Designing a nanobody against a TusE/DsrC/DsvC family sulfur relay protein

The site on this TusE/DsrC/DsvC family sulfur relay protein mixed aromatic and aliphatic side chains with charged ones, across helices and neighboring loops. A binder had to cover the nonpolar surface without burying charges that lacked partners. All structures and outcomes here were computed rather than measured, so every statement about binding is a prediction.

Target sequence: MMNENAEDRALVRQVLGLGGNLDQLDPWDEEVARRKAAEEGLELTEDHWTVLHFLRAQYDAHGDELKATKLIRELSERFKDKGGKKYLYELFPKGPISQGSRIAGIPAPEGADDPHFGSVH

Starting nanobody: EVQLVESGGGLVQAGGSLRLSCAASGSITFEYNSRWYRQAPGKQRELVASILGDGSTGYVDSVKGRFTISRDNAENTLYLQMNSLKPEDTAVYYCWDITAPRSYGGYWGQGTQVTVSS

Predicted starting complex, target first:
Amino acid sequence: MMNENAEDRALVRQVLGLGGNLDQLDPWDEEVARRKAAEEGLELTEDHWTVLHFLRAQYDAHGDELKATKLIRELSERFKDKGGKKYLYELFPKGPISQGSRIAGIPAPEGADDPHFGSVH
Amino acid sequence: EVQLVESGGGLVQAGGSLRLSCAASGSITFEYNSRWYRQAPGKQRELVASILGDGSTGYVDSVKGRFTISRDNAENTLYLQMNSLKPEDTAVYYCWDITAPRSYGGYWGQGTQVTVSS
Repeated sequence: MMNENAEDRALVRQVLGLGGNLDQLDPWDEEVARRKAAEEGLELTEDHWTVLHFLRAQYDAHGDELKATKLIRELSERFKDKGGKKYLYELFPKGPISQGSRIAGIPAPEGADDPHFGSVH
Repeated sequence: EVQLVESGGGLVQAGGSLRLSCAASGSITFEYNSRWYRQAPGKQRELVASILGDGSTGYVDSVKGRFTISRDNAENTLYLQMNSLKPEDTAVYYCWDITAPRSYGGYWGQGTQVTVSS
């Protein structure tokens, strides 16, 4: 990790109480994301990146408390002018939360593994 | 090209104030999680302040009440307002953003030097 170590990551959570969960994950960048997307047959557009960055920001802040139902609700609202949930599945056919998390290099949020989008619904 | 550029540092007497700016270009935005770090000579880089996508902020105890992190979406700029500066605040300051390469183990730029004289 270029800018963190285990002690720095623990300090972020302890001192600030705001985020730092990404510091525990493997390195991730544009090249990694594009490679993971290509393995699943996707080319990343600007809107894909918006979803990936949102997922990573949410994981950074909430870690294991992250839930798929909250994520899909917020993303659907962000993309409401393009079709909301329907558009998210056009971007990520295998599930915007499940597939999105794999490409974003974060653990799958609770409820994301169900074949239905937002599995707790 | 990596494009987070810090500015606004300088030499200031103890008790003084500075406002640091972090300009972003390209597809980098301050819509998500952003942070300020600092590194004093001979020390490891330390987190100073954080702001999340929902606007929640956090500060290390040594700067709480004196520093304020903020952003301006219209100017695509992250700020650190530093008041009541102390000699121990002397460091090179760096911004960080989750959408920038340095957040992925990328490159730290030159930063901006803050020197607080007693």

Numbering is sequential along each chain, not an antibody scheme. Mutations are always in the nanobody, and target residues are labeled as such. Each design was made from, and compared with, the best design so far.

1. Gly58Thr+Arg102His+Tyr104Lys changed a glycine grazing target Leu16 and Leu18, an arginine without a lasting partner, and a tyrosine that lay against target Trp28 and Asp29 and hydrogen-bonded to target His53. The combination was predicted to be harmful. No reliable complex emerged, leaving the cause open.

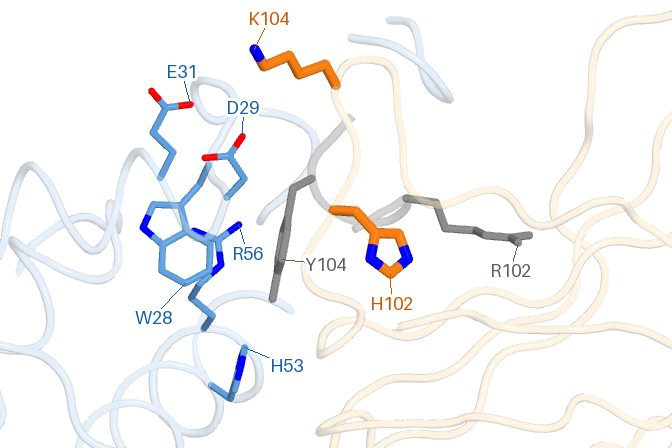
Tyr104Lys and Arg102His overlaid on the earlier pose near target Trp28, Asp29 and His53, with old side chains gray, new ones orange and target residues blue. Here and below, any dashes link polar atoms that lie close in one sampled model; only those that persist from model to model count as bonds in the text.

2. Tyr104Ile+Gly106Trp replaced the same tyrosine and a CDR3 glycine that made no regular contact. The calculation strongly disfavored the pair. The nanobody's placement became uncertain; a branched residue and a bulky one may have left the loop little freedom.

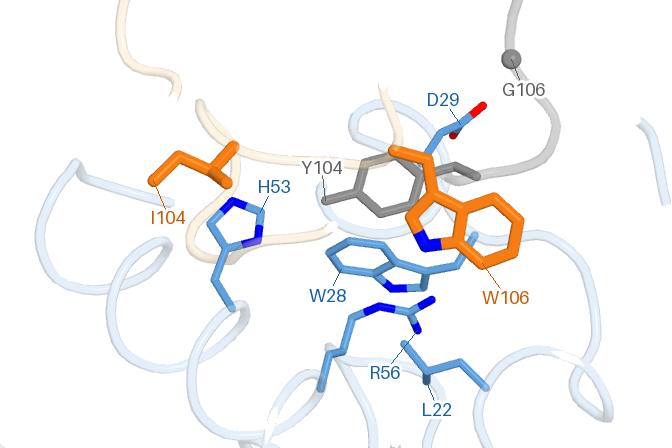
Tyr104Ile and Gly106Trp overlaid on the earlier pose near target Trp28, Asp29 and Arg56.

3. Thr29Ser+Phe30Leu altered CDR1 residues that did not consistently reach the target. This was predicted to be harmless but no improvement, and was not kept. The replacements also stayed clear of the target, which probably explains the tolerance.

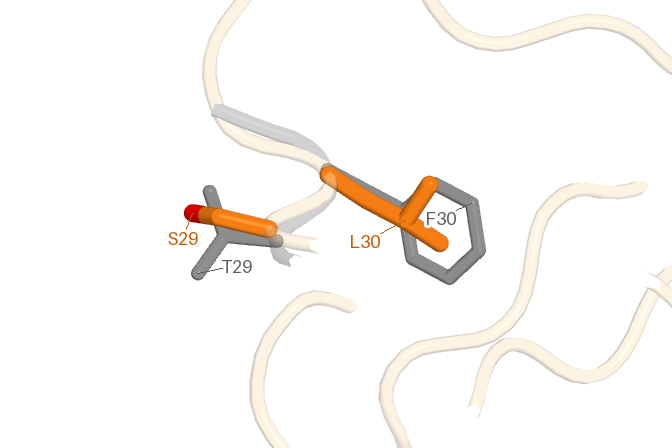
Thr29Ser and Phe30Leu, with no target residue close enough to draw.

4. Ile98Gln+Gly106Ile changed the isoleucine resting against target Leu22, Arg56 and Ala57, along with the noncontacting Gly106. The pair was predicted to be very harmful. No dependable pose was found. A polar amide plausibly suited that largely nonpolar niche poorly, though the lost glycine could also have mattered.

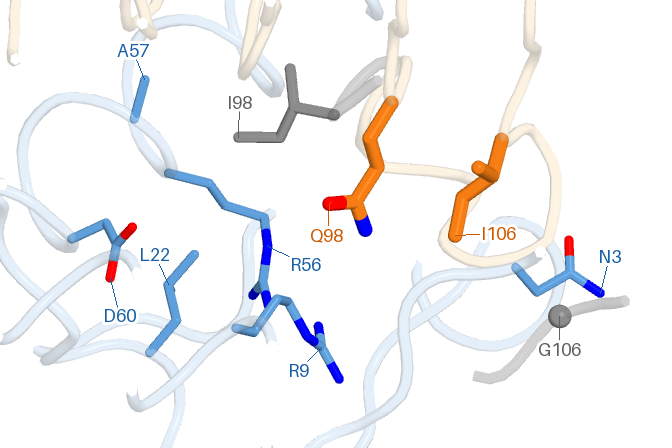
Ile98Gln and Gly106Ile near target Leu22, Arg56 and Ala57.

5. Tyr32Thr+Ile98Gln repeated the glutamine and removed the ring lying against target His53, Phe54 and Ala57. It was heavily disfavored by the calculation. The model could not settle on a complex, perhaps because both mutations took nonpolar cover from the same helix.

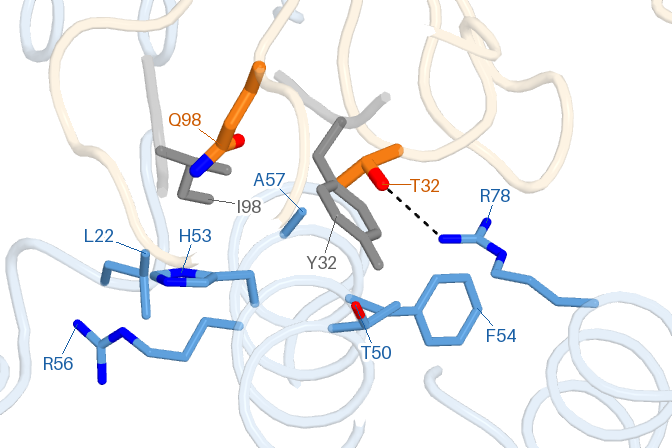
Tyr32Thr and Ile98Gln near target Leu22, His53, Phe54 and Ala57.

6. Leu52Ala+Thr57Ser+Gly58Thr reworked CDR2, where Leu52 touched target Ala61, Thr57 had no regular partner, and Gly58 skimmed target Leu16 and Leu18. The calculation disfavored it. With no trustworthy pose, shortening the leucine and crowding the glycine's position both remained possible causes.

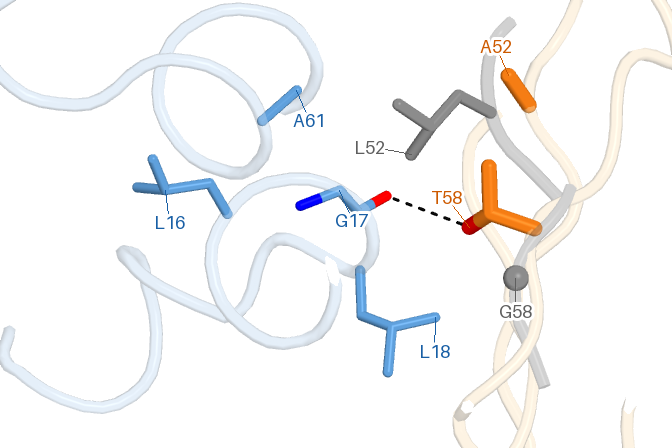
Gly58Thr and Leu52Ala near target Leu16, Leu18 and Ala61.

7. Thr57Asn+Gly58Val left Leu52 alone and changed the noncontacting threonine and the glycine beside the target's leucines. The predicted harm was large. Docking was again uncertain. The recurring pattern suggested little room for a side chain at position 58, although it was never mutated alone.

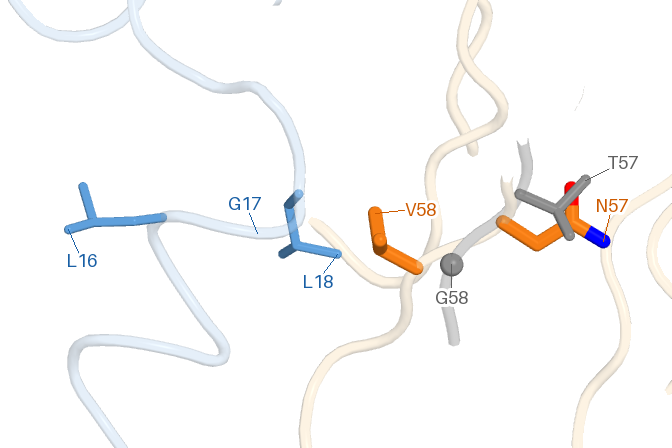
Gly58Val and Thr57Asn near target Leu16, Gly17 and Leu18.

8. Tyr32Phe+Leu52Tyr removed a hydroxyl from the ring against target His53, Phe54 and Ala57, and enlarged the residue touching target Ala61. It was predicted to be helpful and became the best design so far. In a shifted pose, Phe32 met target Thr50, His53, Phe54 and Arg78, while Tyr52 lay against target Asp60 and Ala61 and hydrogen-bonded to the aspartate. Nanobody Asn33 lost its hydrogen bond to the backbone of target Ala57. Either the less polar ring or the new hydrogen bond could have outweighed that loss.

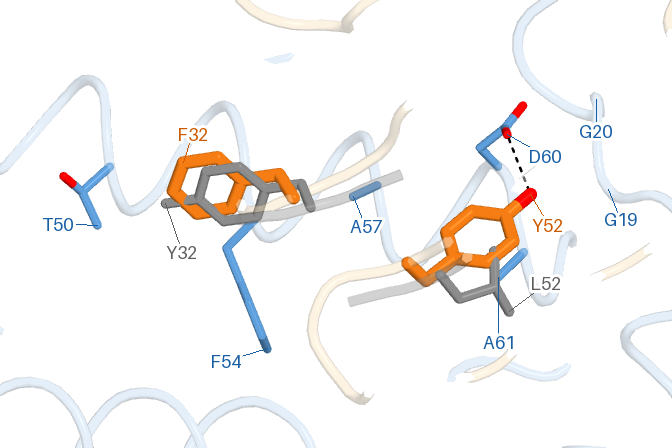
Tyr32Phe and Leu52Tyr near target Thr50, Phe54, Asp60 and Ala61.

9. Ser50Ala+Tyr59Arg+Thr99Asn changed a serine hydrogen-bonded to the backbone of target Leu18, a tyrosine brushing that leucine, and a threonine against target His53. The set was strongly disfavored. It yielded no credible complex. Alanine cannot make the serine's hydrogen bond, but that was only one possible cost.

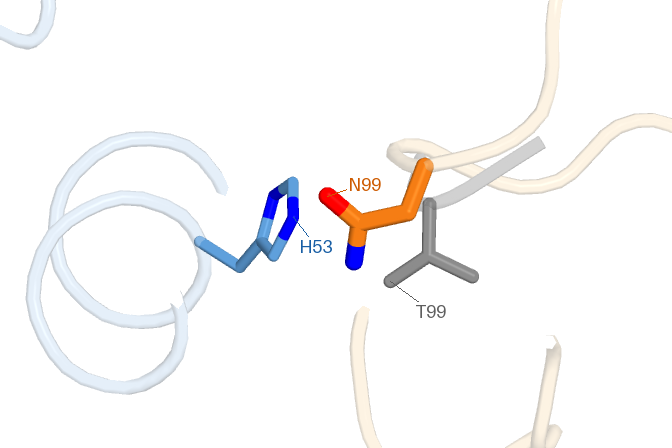
Thr99Asn overlaid on the earlier pose beside target His53.

10. Phe32Met+Ser56Gly+Thr99Ala replaced the ring spanning target Thr50, His53, Phe54 and Arg78, a serine without a steady partner, and the threonine on target His53. This was predicted to be very harmful. Met32 reached only target His53 and Ala57, and Ala99 scarcely met the histidine. Nanobody Tyr52 and Gly58 gained backbone hydrogen bonds to target Gly19 and Gly17, respectively, which apparently did not make up for thinner helix coverage.

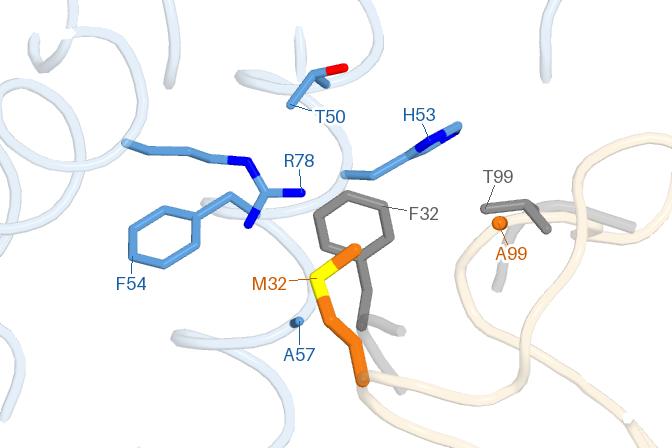
Phe32Met and Thr99Ala near target His53, Phe54, Ala57 and Arg78.

11. Ser50Thr+Thr99Pro altered the serine bonded to target Leu18 and the threonine touching target His53. The calculation disfavored this by a wide margin, and gave no reliable pose. Proline may have distorted the CDR3 backbone, or the extra methyl may have crowded position 50.

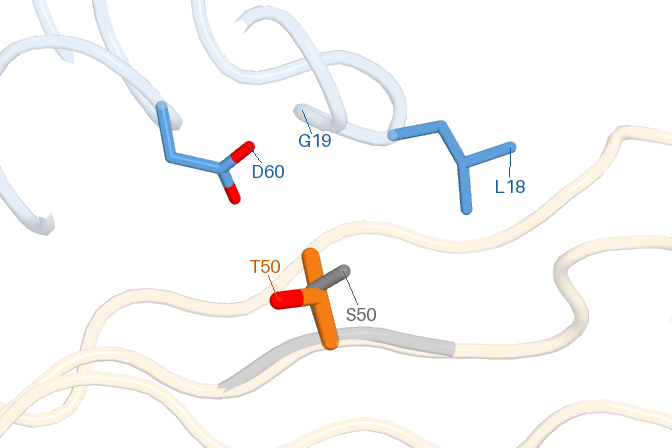
Ser50Thr overlaid on the earlier pose near target Leu18, Gly19 and Asp60.

12. Phe32Gln+Tyr59Phe+Tyr104Glu changed the ring on the target helix, the tyrosine brushing target Leu18, and the tyrosine against target Trp28 and Asp29. It was predicted to be severely harmful. No convincing complex formed. Lost ring packing and an acid placed near target Asp29 were both plausible liabilities.

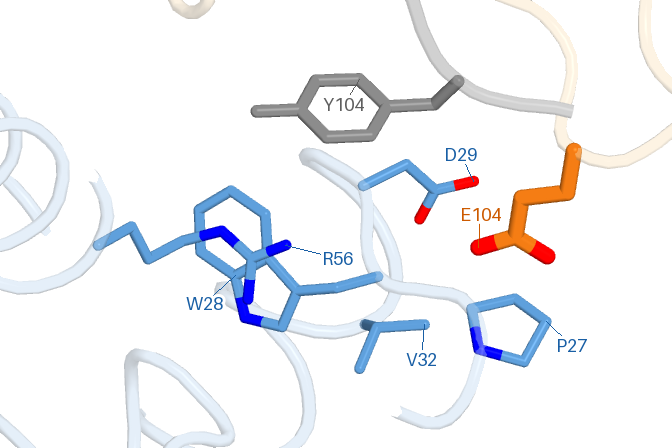
Tyr104Glu overlaid on the earlier pose near target Trp28, Asp29 and Arg56.

13. Phe32Asn+Ser56Gly exchanged the ring beside target His53 and Phe54 for a small amide and trimmed the noncontacting serine. The calculation disfavored the pair. The nanobody moved, and Asn32 held no lasting contact. Nanobody Glu31 lost its salt bridge to target Arg78, and Tyr52 its bond to target Asp60. Asn33 and Tyr52 gained hydrogen bonds to the target backbone, but these seemingly could not replace the ring.

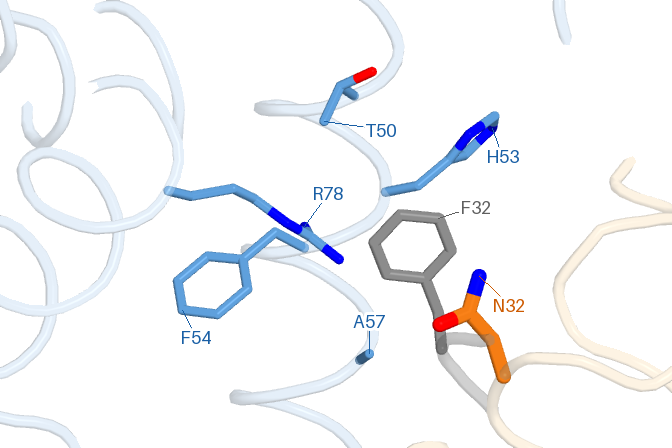
Phe32Asn near target His53, Phe54 and Arg78.

14. Phe32Gln+Tyr59Asn+Ile98Lys put polar residues in place of the ring on target Phe54, the tyrosine near target Leu18, and the isoleucine against target Leu22, Arg56 and Ala57. Substantial harm was predicted. The pose was unresolved, but lysine would probably have faced both nonpolar surface and the like charge of target Arg56.

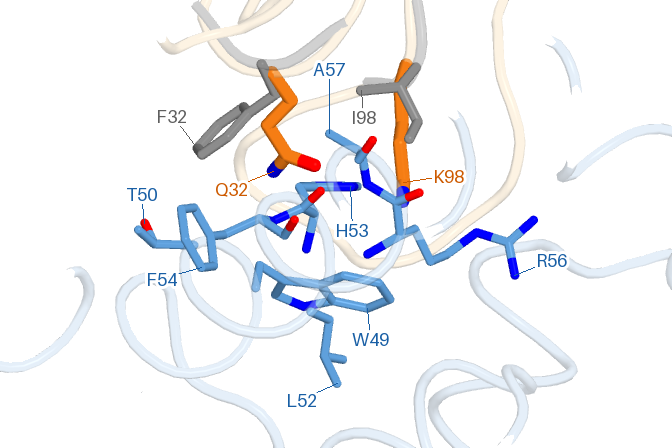
Ile98Lys and Phe32Gln overlaid on the earlier pose near target His53, Phe54, Arg56 and Ala57.

15. Phe32Trp+Ser56Asp+Gly58Tyr enlarged the ring on the target helix, charged the noncontacting serine's position, and added bulk beside target Leu16, Gly17 and Leu18. It was sharply disfavored. No dependable arrangement emerged. Either large ring could have been too big, so this did not rule out tryptophan by itself.

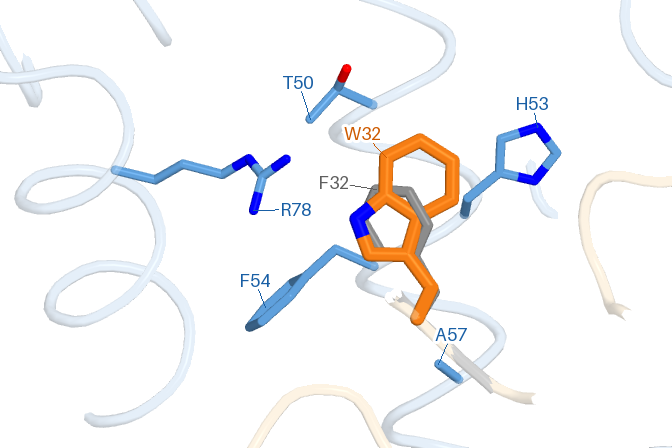
Phe32Trp overlaid on the earlier pose near target His53, Phe54 and Arg78.

16. Tyr104Gly+Tyr107Thr removed the ring against target Trp28 and Asp29 and another that had no regular contact. The calculation favored it, making it the best design so far. Neither new residue held onto the target, so contacts did not explain the gain. Tyr104 was evidently dispensable, and glycine may have allowed a loop shape that lysine, isoleucine and glutamate did not.

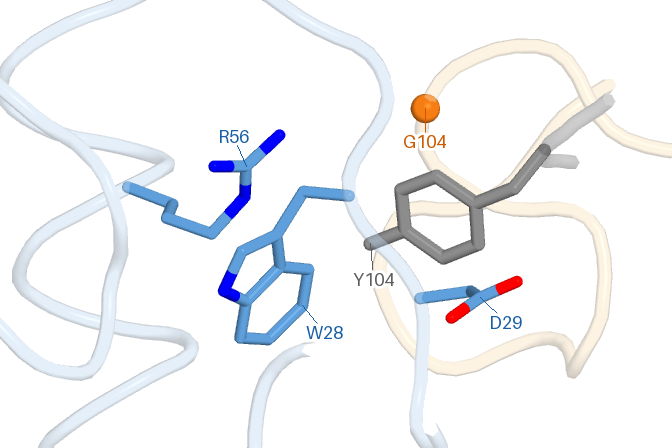
Tyr104Gly near target Trp28, Asp29 and Arg56.

17. Phe32Ile+Ser56Ala changed the ring spanning target Thr50, His53, Phe54 and Arg78, and a serine that now touched target Leu16. This was predicted to be harmful. The pose moved, leaving Ile32 on only target Phe54 and Arg78. Nanobody Asp54 gained bonds to target His62 and Lys70, but Arg35 lost its salt bridges to target Asp23 and Asp60, and Ser50 its hydrogen bond. Nonpolar character alone seemed insufficient at position 32.

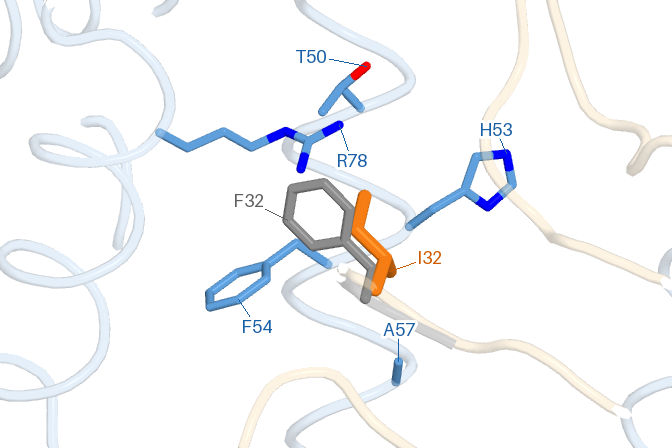
Phe32Ile near target His53, Phe54 and Arg78, with the old binder overlaid on the new pose.

18. Tyr52Leu+Pro101Gly+Thr107Tyr reverted the tyrosine on target Asp60 and Ala61, replaced a proline grazing target Asp29, and reverted the noncontacting threonine. It was predicted to be helpful and was carried forward. In an adjusted pose, Leu52 touched target Ala61, Gly101 skimmed target Trp28 and Asp29, and Tyr107 hydrogen-bonded to target Arg56. Phe32 traded target Thr50 for Ala57, Asn33 regained its backbone bond there, and Arg35 released target Asp23. Nanobody Arg102 formed a backbone hydrogen bond with target Glu30, suggesting that a more flexible CDR3 could seat differently, though no mutation was isolated.

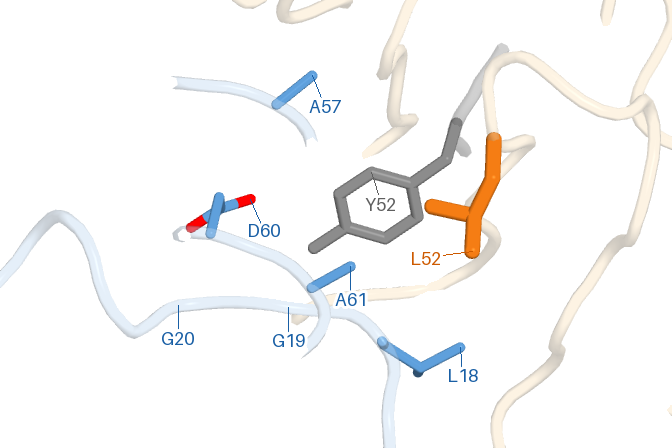
Tyr52Leu near target Ala57, Asp60 and Ala61.

19. Leu52Ile+Ile98Leu+Tyr107Arg swapped isomers at the residue touching target Ala61 and the one against target Leu22, Arg56 and Ala57, and replaced the tyrosine bonded to that arginine. The calculation strongly disfavored it. Leu98 kept the same partners and Ile52 added target Leu18, but Arg107 made no lasting contact. The lost hydrogen bond and repulsion from target Arg56 were plausible causes, as were subtler changes in shape.

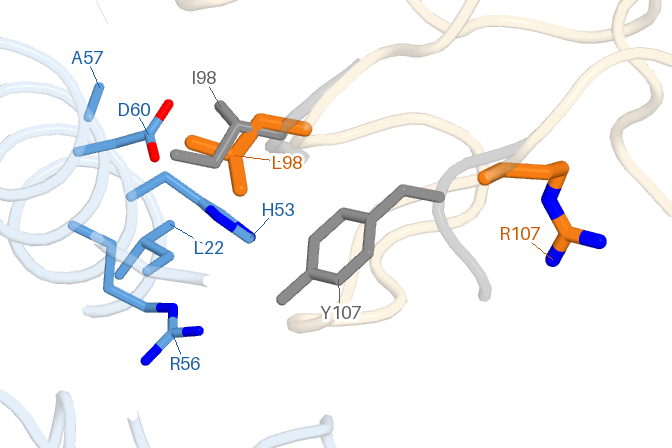
Ile98Leu and Tyr107Arg near target Leu22, Arg56 and Ala57.

Design 18 was the best overall, predicted to be far better than the start and with a confidently modeled interface. Its net change was Tyr32Phe+Pro101Gly+Tyr104Gly.

Final nanobody: EVQLVESGGGLVQAGGSLRLSCAASGSITFEFNSRWYRQAPGKQRELVASILGDGSTGYVDSVKGRFTISRDNAENTLYLQMNSLKPEDTAVYYCWDITAGRSGGGYWGQGTQVTVSS

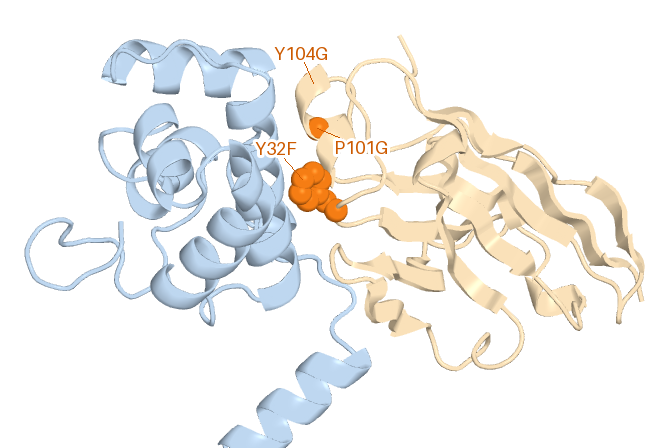
The whole final complex, with the target pale blue, the nanobody pale orange and side chains differing from the start as orange spheres.

The predictions favored close coverage of the target helix from His53 to Ala61. That meant phenylalanine at nanobody position 32 against target His53, Phe54, Ala57 and Arg78, isoleucine at 98 against target Leu22, Arg56 and Ala57, and threonine at 99 on target His53. Leucine at 52 covered target Ala61, though tyrosine was also accommodated.

Polar partners surrounded this core. Nanobody Glu31 paired with target Arg78, Arg35 with target Asp60, Asn33 with the backbone of target Ala57, and Tyr107 with target Arg56. With glycines at 101 and 104, nanobody Arg102 lay against target Trp49 and His53 and formed salt bridges to target Glu30 and Glu46, despite the nearby positive charge of target Arg34.

Most mutations came in groups, so the warnings apply to combinations. The predictions disfavored designs that removed the ring at 32, made 98 polar, replaced Ser50 or Thr99, added side chains at Gly58 or Gly106, or brought positive charge toward target Arg56.